Fitting a minibinder to a GmrSD domain protein

A tryptophan sits among methionine, leucine and phenylalanine side chains on the target, a GmrSD restriction endonuclease C-terminal domain-containing protein from Helicobacter pylori. A three-helix minibinder of 63 residues lies across this patch. Every structure and effect described here is predicted, and none comes from a binding experiment.

Target sequence: MGLADLKKLIPGKQFSQEKEHIIPINLLELDNEIEIQKLGFEDKKDLRAYIYTYGNLISLEKPLNSKGKDKDLYGKDEIYKSSEIPFNRCFDTKNFNKKALVKRNEEMEKWLINTFFKDFAAH

Starting binder: QFSKEQVEAIEFFKNIAEDAPPEAIKRLIKKILKAYEKAGGENSPDAKFFAEVAKEGEKKLNQ

This is the structural model for those sequences.
């Protein structure tokens, strides 16, 4: 229960973040080969290899996640740009594709590591 | 003592770790552990705490 123990060290925050997939998972369930290819994936097998990776996940403040529920691409871009978490504001939601997803996997790893250890190791 | 940015990143990581496939989370945890060793490993009490968090996450994923 290491993650639960870590939360205990940062008490009092009850407004949790909620996660969602940037490229919706239901794309795997539809016959959308042209749309899959527009996003830069070769086919459904290629999409399936990436769509569940954490580069396709965003964790938003709960009120923002609720606001974005029935919104189109422009509405979601504005929602993400409103986040107090800088990592949520740093990508182009309107043009999110395979290349951006792969890049986001790497950027998230760097962000987490730099945040966890740079300030941590200093003190 | 965690900064606001550290608190936000911890919550972010927790949410991702719950939904991402175990294989992807394993790779992420391994990279976090590697960065921990580069940051000083056991020589920092604060880094030691994060190493325990990462080890617990990895342990859960080896089910």
């Amino acid at each position: 229960m290491g993650l639960a123990d870590l939360k205990k060290l940062i008490p009092g925050k009850q407004f949790s973040q909620e996660k969602e997939h940037i490229i919706p998972i239901n794309l795997l369930e539809l016959d959308n080969e042209i749309e899959i290819q527009k996003l830069g994936f070769e086919d459904k097998k290629d999409l399936r290899a990436y769509i569940y990776t954490y580069g396709n996940l965003i964790s938003l403040e709960k009120p923002l996640n609720s606001k974005g529920k029935d919104k189109d691409l422009y509405g979601k871009d504005e929602i993400y740009k409103s986040s107090e978490i800088p990592f949520n504001r740093c990508f182009d939601t309107k043009n999110f594709n395979k290349k951006a997803l792969v890049k986001r996997n790497e950027e998230m790893e760097k962000w987490l590591i730099n945040t966890f250890f740079k300030d941590f190791a200093a003190h | 003592q965690f900064s606001k940015e550290q608190v936000e990143a911890i919550e972010f990581f927790k949410n991702i770790a719950e939904d991402a496939p175990p294989e992807a989370i394993k790779r992420l945890i391994k990279k976090i552990l590697k960065a921990y060793e580069k940051a000083g490993g056991e020589n920092s009490p604060d880094a030691k705490f994060f190493a325990e968090v990462a080890k617990e996450g990895e342990k859960k994923l080896n089910q």

Each round edits the parent, the best design up to that point. Edited residues always belong to the binder, and the residues they touch belong to the target.

1. What does E5V+E8N+K60M do? Glu5 grazes Thr115, Lys60 has no steady partner, and Glu8 touches Ile85 and makes a backbone hydrogen bond to Gln17, close to the like-charged Glu84. The set is predicted to destabilize the complex greatly, and no reliable pose emerges. Any relief from charge repulsion seems insufficient, though the cause is unclear.

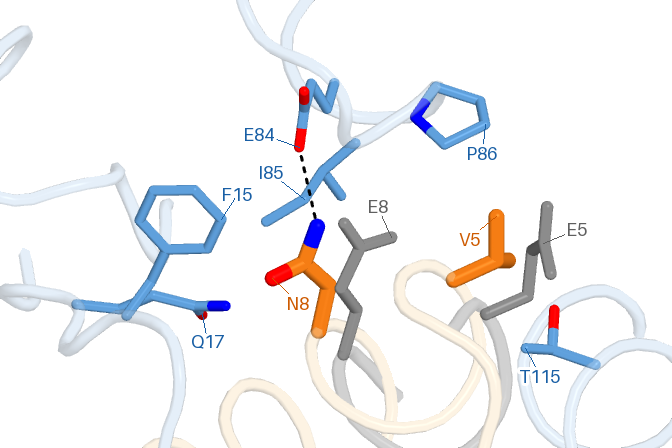
E8N and E5V near target Gln17, Glu84, Ile85 and Thr115, with old side chains gray, new ones orange and target residues blue. Dashes in these pictures mark polar contacts in a single prediction; the description keeps to bonds found in a majority of the models.

2. How does E11L+F12L+N15L+D46E compare? Glu11 lies against Ser16 and Gln17, while Phe12 sits among Ser59, Phe87, Met108 and the tryptophan, Trp111. Asn15 hydrogen-bonds to Ser59 and the Gln17 backbone, and Asp46 touches Phe120. Predicted binding is sharply reduced, with no dependable placement. Changing three neighbors on the first helix together may disturb its seating.

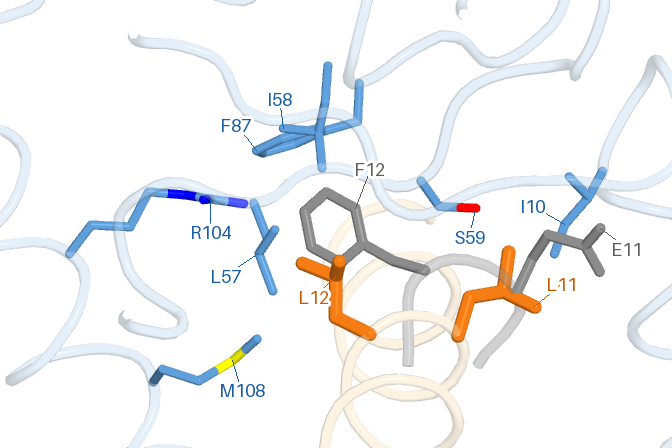
F12L and E11L near target Ile58, Ser59, Phe87 and Met108.

3. What follows from A9I+F49Y? Ala9 nestles against Trp111, Thr115 and Phe116, and Phe49 meets Leu6 and Leu9. The variant ranks lower and its pose is uncertain. A branched side chain may crowd the space around Ala9, though the added hydroxyl at 49 could also be responsible.

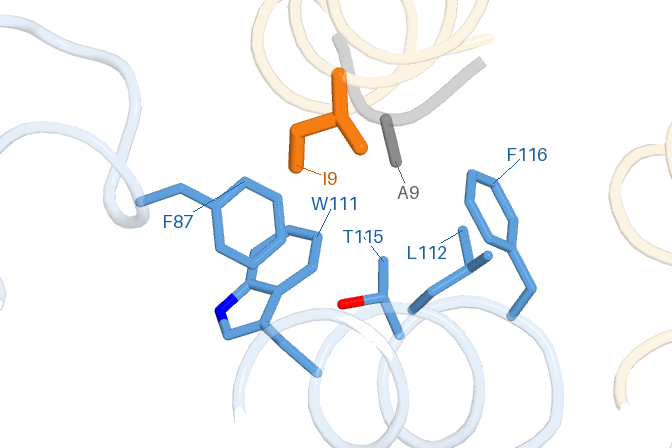
A9I beside target Trp111, Thr115 and Phe116.

4. Where does N15H+I25V+L28V lead? Asn15 bonds to Gln17 and Ser59, Leu28 rests on Tyr54 and Glu109, and Ile25 makes no lasting target contact. These edits are predicted to be strongly deleterious, leaving no trustworthy pose. Histidine may fit poorly, or the smaller valines may loosen the second helix.

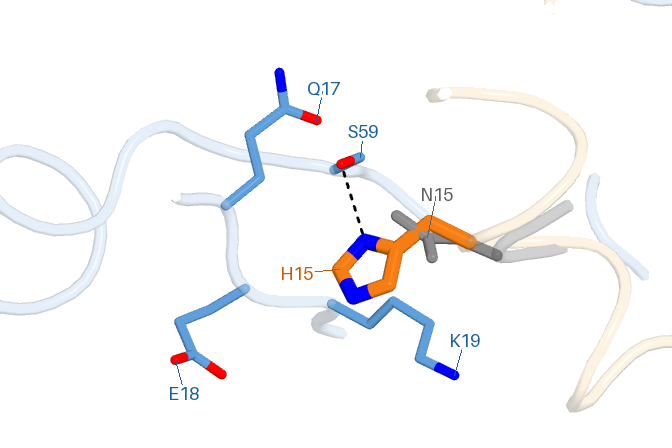
N15H near target Gln17, Lys19 and Ser59.

5. What is the effect of F2Y+E5Y+D19N+F50W? Phe2 touches Leu9, Glu5 brushes Thr115, Asp19 forms a salt bridge with Lys19, and Phe50 leans on Phe116 and Phe117. The variant is predicted to bind much more weakly and cannot be placed with confidence. The missing charge at 19 and the larger ring at 50 are both plausible causes.

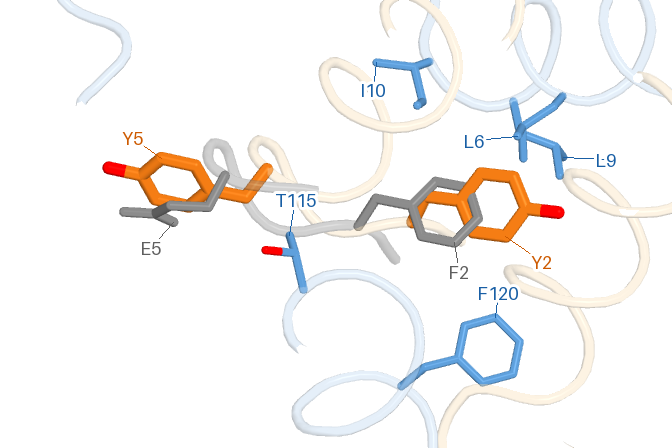
E5Y and F2Y, overlaid on the parent's pose, near target Leu9 and Thr115.

6. How does E5A+Y36D+P45K fare? Glu5 only skims Thr115, Tyr36 lies against Phe117, and Pro45 has no regular partner. It ranks far lower, without a credible pose. Aspartate would put a charge where a ring covered a hydrophobic side chain, which may be costly.

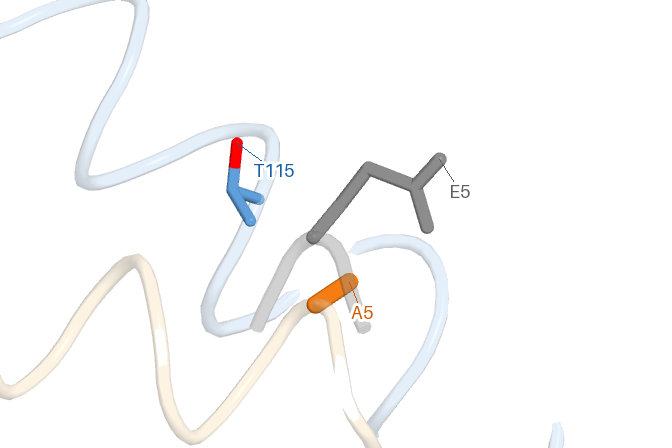
E5A, overlaid on the parent's pose, beside target Thr115.

7. What about K4R+V53F? Lys4 pairs with Glu84, and Val53 touches Leu3 and Leu6. Predicted binding is reduced and the pose is unresolved. Arginine keeps the positive charge, so crowding at 53 seems the likelier explanation.

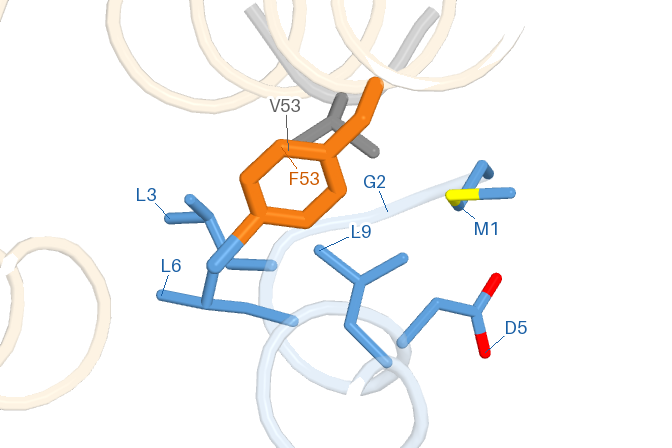
V53F near target Leu3, Leu6 and Leu9.

8. What does K14F do alone? The binder's Lys14 lies alongside the target's Lys7. The edit is predicted to stabilize the complex and joins the parent. Phe14 keeps the Lys7 contact and also reaches Leu6. The ring probably covers hydrophobic surface on this target helix while removing a positive charge from beside another.

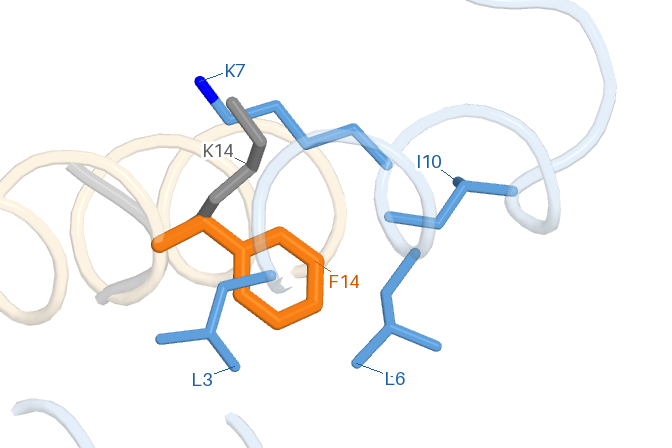
K14F among target Leu3, Leu6, Lys7 and Ile10.

9. How does F12Y+A20L+L28F+A39F compare? Phe12 sits by Met108 and Trp111, Ala20 touches Tyr54, Leu28 spans Tyr54 and Glu109, and Ala39 meets Phe120. The variant ranks lower. Tyr12 hydrogen-bonds to Asn88, Arg104 and the Ser59 backbone, and Phe39 adds Phe117. However, Phe28 trades Tyr54 for Leu112 and Ile113, and the binder's Ile16 also loses Tyr54. The added bulk may displace packing that matters more than the new bonds.

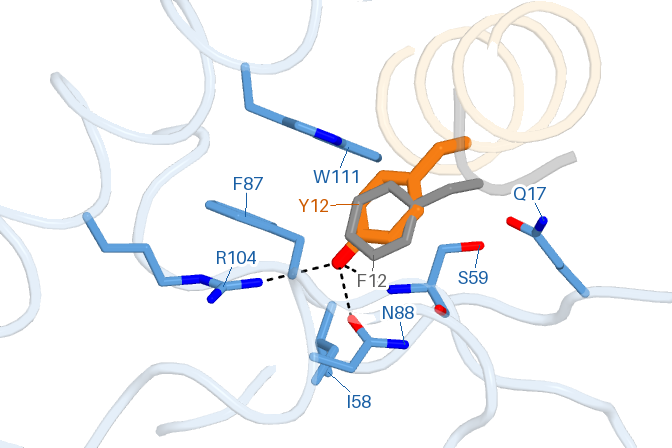
F12Y near target Ser59, Asn88, Arg104 and Trp111.

10. What comes of N15I+G57A? Asn15 now hydrogen-bonds to Lys7, Ser59 and the Gln17 backbone, while Gly57 hardly reaches Leu3. Predicted binding is improved, and both edits carry forward. Ile15 gives up those bonds but fits against Lys19 and Ser59, and Ala57 settles on Leu3. Alanine may also steady the third helix. Leucine at 15 belonged to a lower-ranking set in round 2, so shape or the accompanying edits probably matter beyond hydrophobicity.

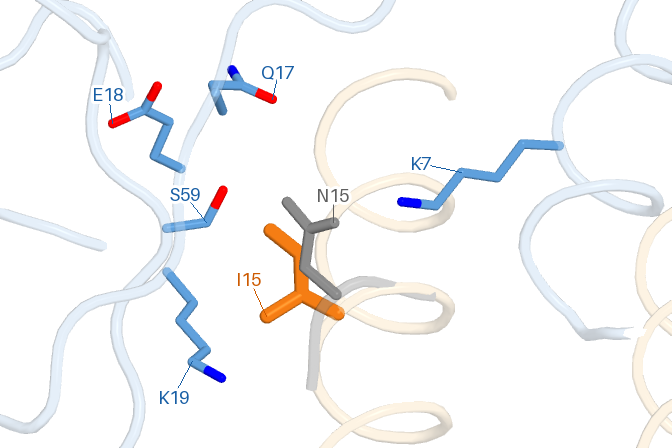
N15I near target Gln17, Lys19 and Ser59.

11. What happens with F14Y+A35M? Phe14 contacts Leu3, Lys7 and Ile10, and Ala35 faces Ile113 and Phe117. The pair is predicted to be deleterious. Tyr14 hydrogen-bonds to the Leu3 backbone and touches Leu6 but leaves Lys7 and Ile10, while Met35 extends to Phe120. The hydroxyl may draw the ring from its seat, although methionine's bulk could matter too.

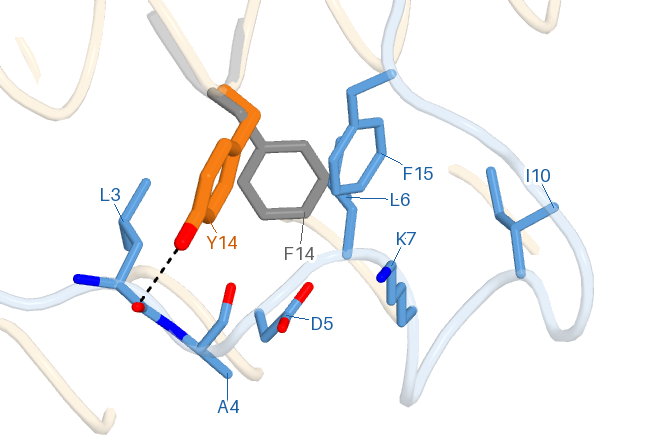
F14Y among target Leu3, Leu6, Lys7 and Ile10.

12. Where does A9V+F12E+E18M land? Ala9 touches Trp111 and Thr115, Phe12 fills the pocket by Ile58, Met108 and Trp111, and Glu18 pairs with Lys7. Much weaker binding is predicted, with no reliable pose. Burying a charge at 12 is likely expensive, and valine at 9 repeats the branching tried in round 3.

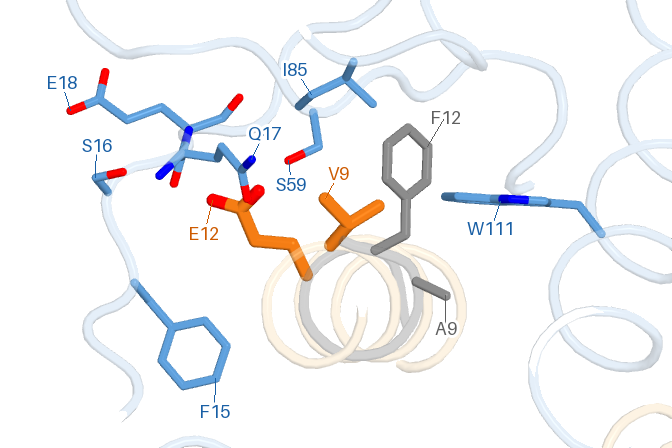
F12E and A9V, overlaid on the parent's pose, near target Gln17, Ser59 and Trp111.

13. What does E18L+F49L+F50L+K60L bring? Glu18 forms a salt bridge with Lys7, Phe49 touches Leu9 and Ile10, Phe50 meets Phe116 and Phe117, and Lys60 has no stable partner. The set is predicted to destabilize the complex severely, and its placement is doubtful. Considered alongside the tryptophan in round 5, this suggests position 50 may need phenylalanine's size, though neither round isolates it.

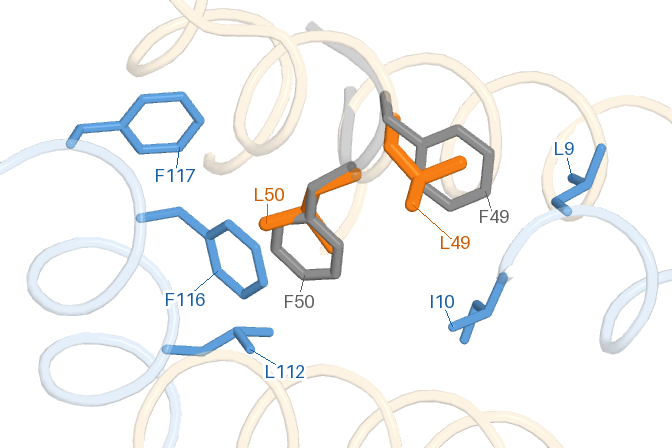
F50L and F49L near target Leu9, Ile10, Phe116 and Phe117.

14. How does E8D+D19E+F49Q fare? Glu8 touches Ile85 and Trp111, Asp19 pairs with Lys19 and hydrogen-bonds to His21, and Phe49 covers Leu9 and Ile10. The variant is predicted to bind more tightly and becomes the parent. Asp8 restores a backbone hydrogen bond to Gln17, lost in round 10. Glu19 stays against Lys19 without the salt bridge, and Gln49 merely brushes Leu9, while the binder's Phe2 and Ile10 gain contact with that leucine. Repacking may explain the gain, but no edit can be singled out.

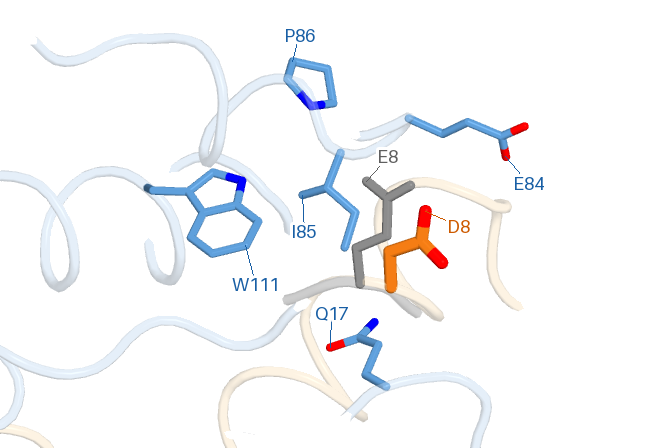
E8D near target Gln17, Ile85 and Trp111.

15. What about N43L+D46E? Asn43 lightly touches Phe117 and Phe120, and Asp46 grazes Phe116. The pair is predicted to be beneficial and is kept. Leu43 rests on Phe117 and Phe120, while Glu46 remains marginal. Covering those rings with a nonpolar side chain is the likelier source of the gain.

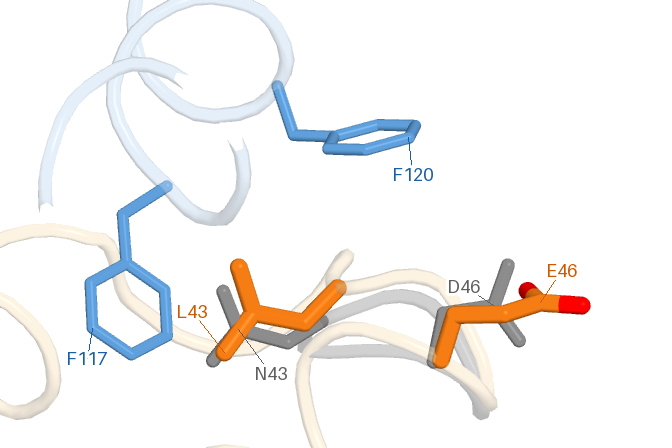
N43L and D46E near target Phe117 and Phe120.

16. What results from F2M+V7D+I10L+F12M? Phe2 touches Leu9 and Phe116, and Val7 meets Ile10 and Lys13. The binder's Ile10 contacts Leu6, Leu9, Ile10 and Phe116, while Phe12 occupies the Trp111 pocket. The variant ranks higher and takes over as parent. Asp7 forms a salt bridge with Lys13, Leu10 lies against Ile10, Lys13 and Phe116, and Met2 retains Phe116. Met12 loses Phe87 but keeps Ile58, Ser59, Met108 and Trp111. The new charge pair may help, and flexible methionine may suit the pocket better than the leucine, tyrosine or glutamate tried earlier.

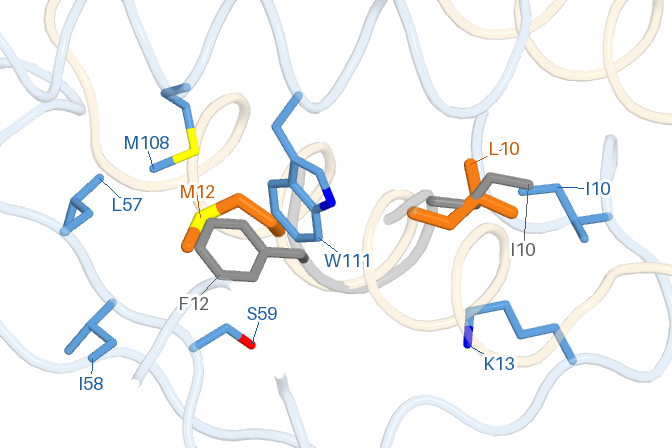
F12M and I10L near target Ile10, Lys13, Met108 and Trp111.

17. How does K4L+E5Y+Y36R+V53M compare? Lys4 skims Glu84 and Ile85, Glu5 touches Thr115, Tyr36 lies on Phe117, and Val53 meets Leu9 and Ile10. Predicted binding is greatly reduced, and no dependable pose is found. As in rounds 6 and 7, a charge at 36 or extra bulk at 53 may be responsible.

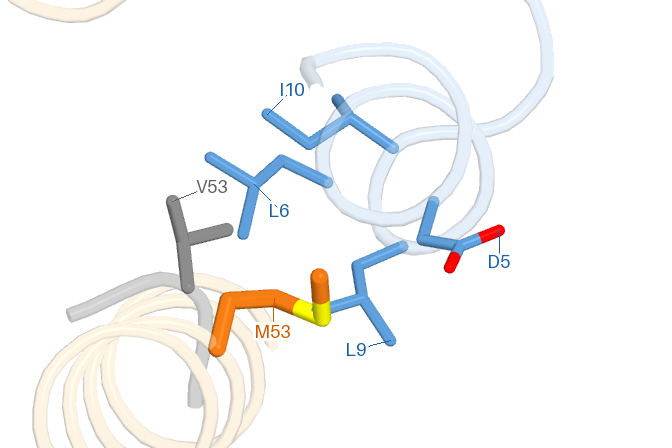
V53M, overlaid on the parent's pose, near target Leu6, Leu9 and Ile10.

The best design is the one from round 16, which carries F2M+V7D+E8D+I10L+F12M+K14F+N15I+D19E+N43L+D46E+F49Q+G57A. It ranks far higher than the start, and its interface is predicted with confidence.

Final binder: QMSKEQDDALEMFFIIAEEAPPEAIKRLIKKILKAYEKAGGELSPEAKQFAEVAKEAEKKLNQ

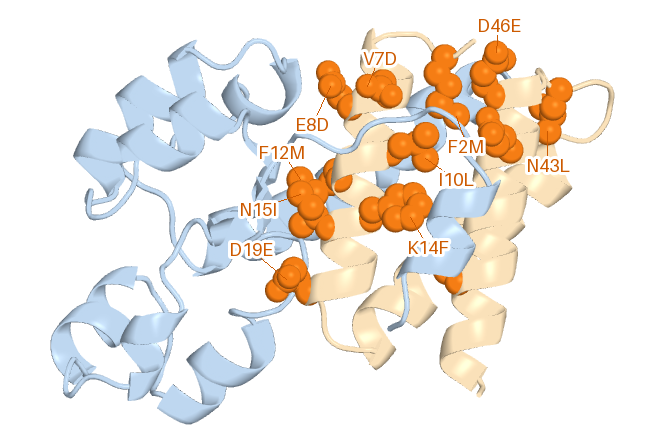
The final complex, with the target pale blue, the binder pale orange and side chains that differ from the start as orange spheres.

For this target, the predictions favor a first helix with a nonpolar face. That means alanine at 9 and methionine at 12 against target Trp111, leucine at 10 by Phe116, isoleucine at 15 by Ser59, and phenylalanine at 14 against Leu6 and Lys7. Only the choice at 14 was tested alone. Acidic side chains at binder positions 7, 11 and 19 complement target Lys13 and Lys19, while the binder's Asp8 hydrogen-bonds to Gln17.

Elsewhere, the predictions favor keeping the binder's Leu28 against target Tyr54 and covering target Phe117 with the binder's Tyr36, Leu43 and Phe50. They lean against larger side chains at binder positions 9 and 53, charges at 12 and 36, and resizing 28 or 50, though all of those changes came with other edits. Variants replacing the binder's Glu5 also ranked far lower, which its light contact does not explain. Added hydroxyls at 12 and 14 made new hydrogen bonds in designs that still ranked lower, so close packing appears to be the better guide here.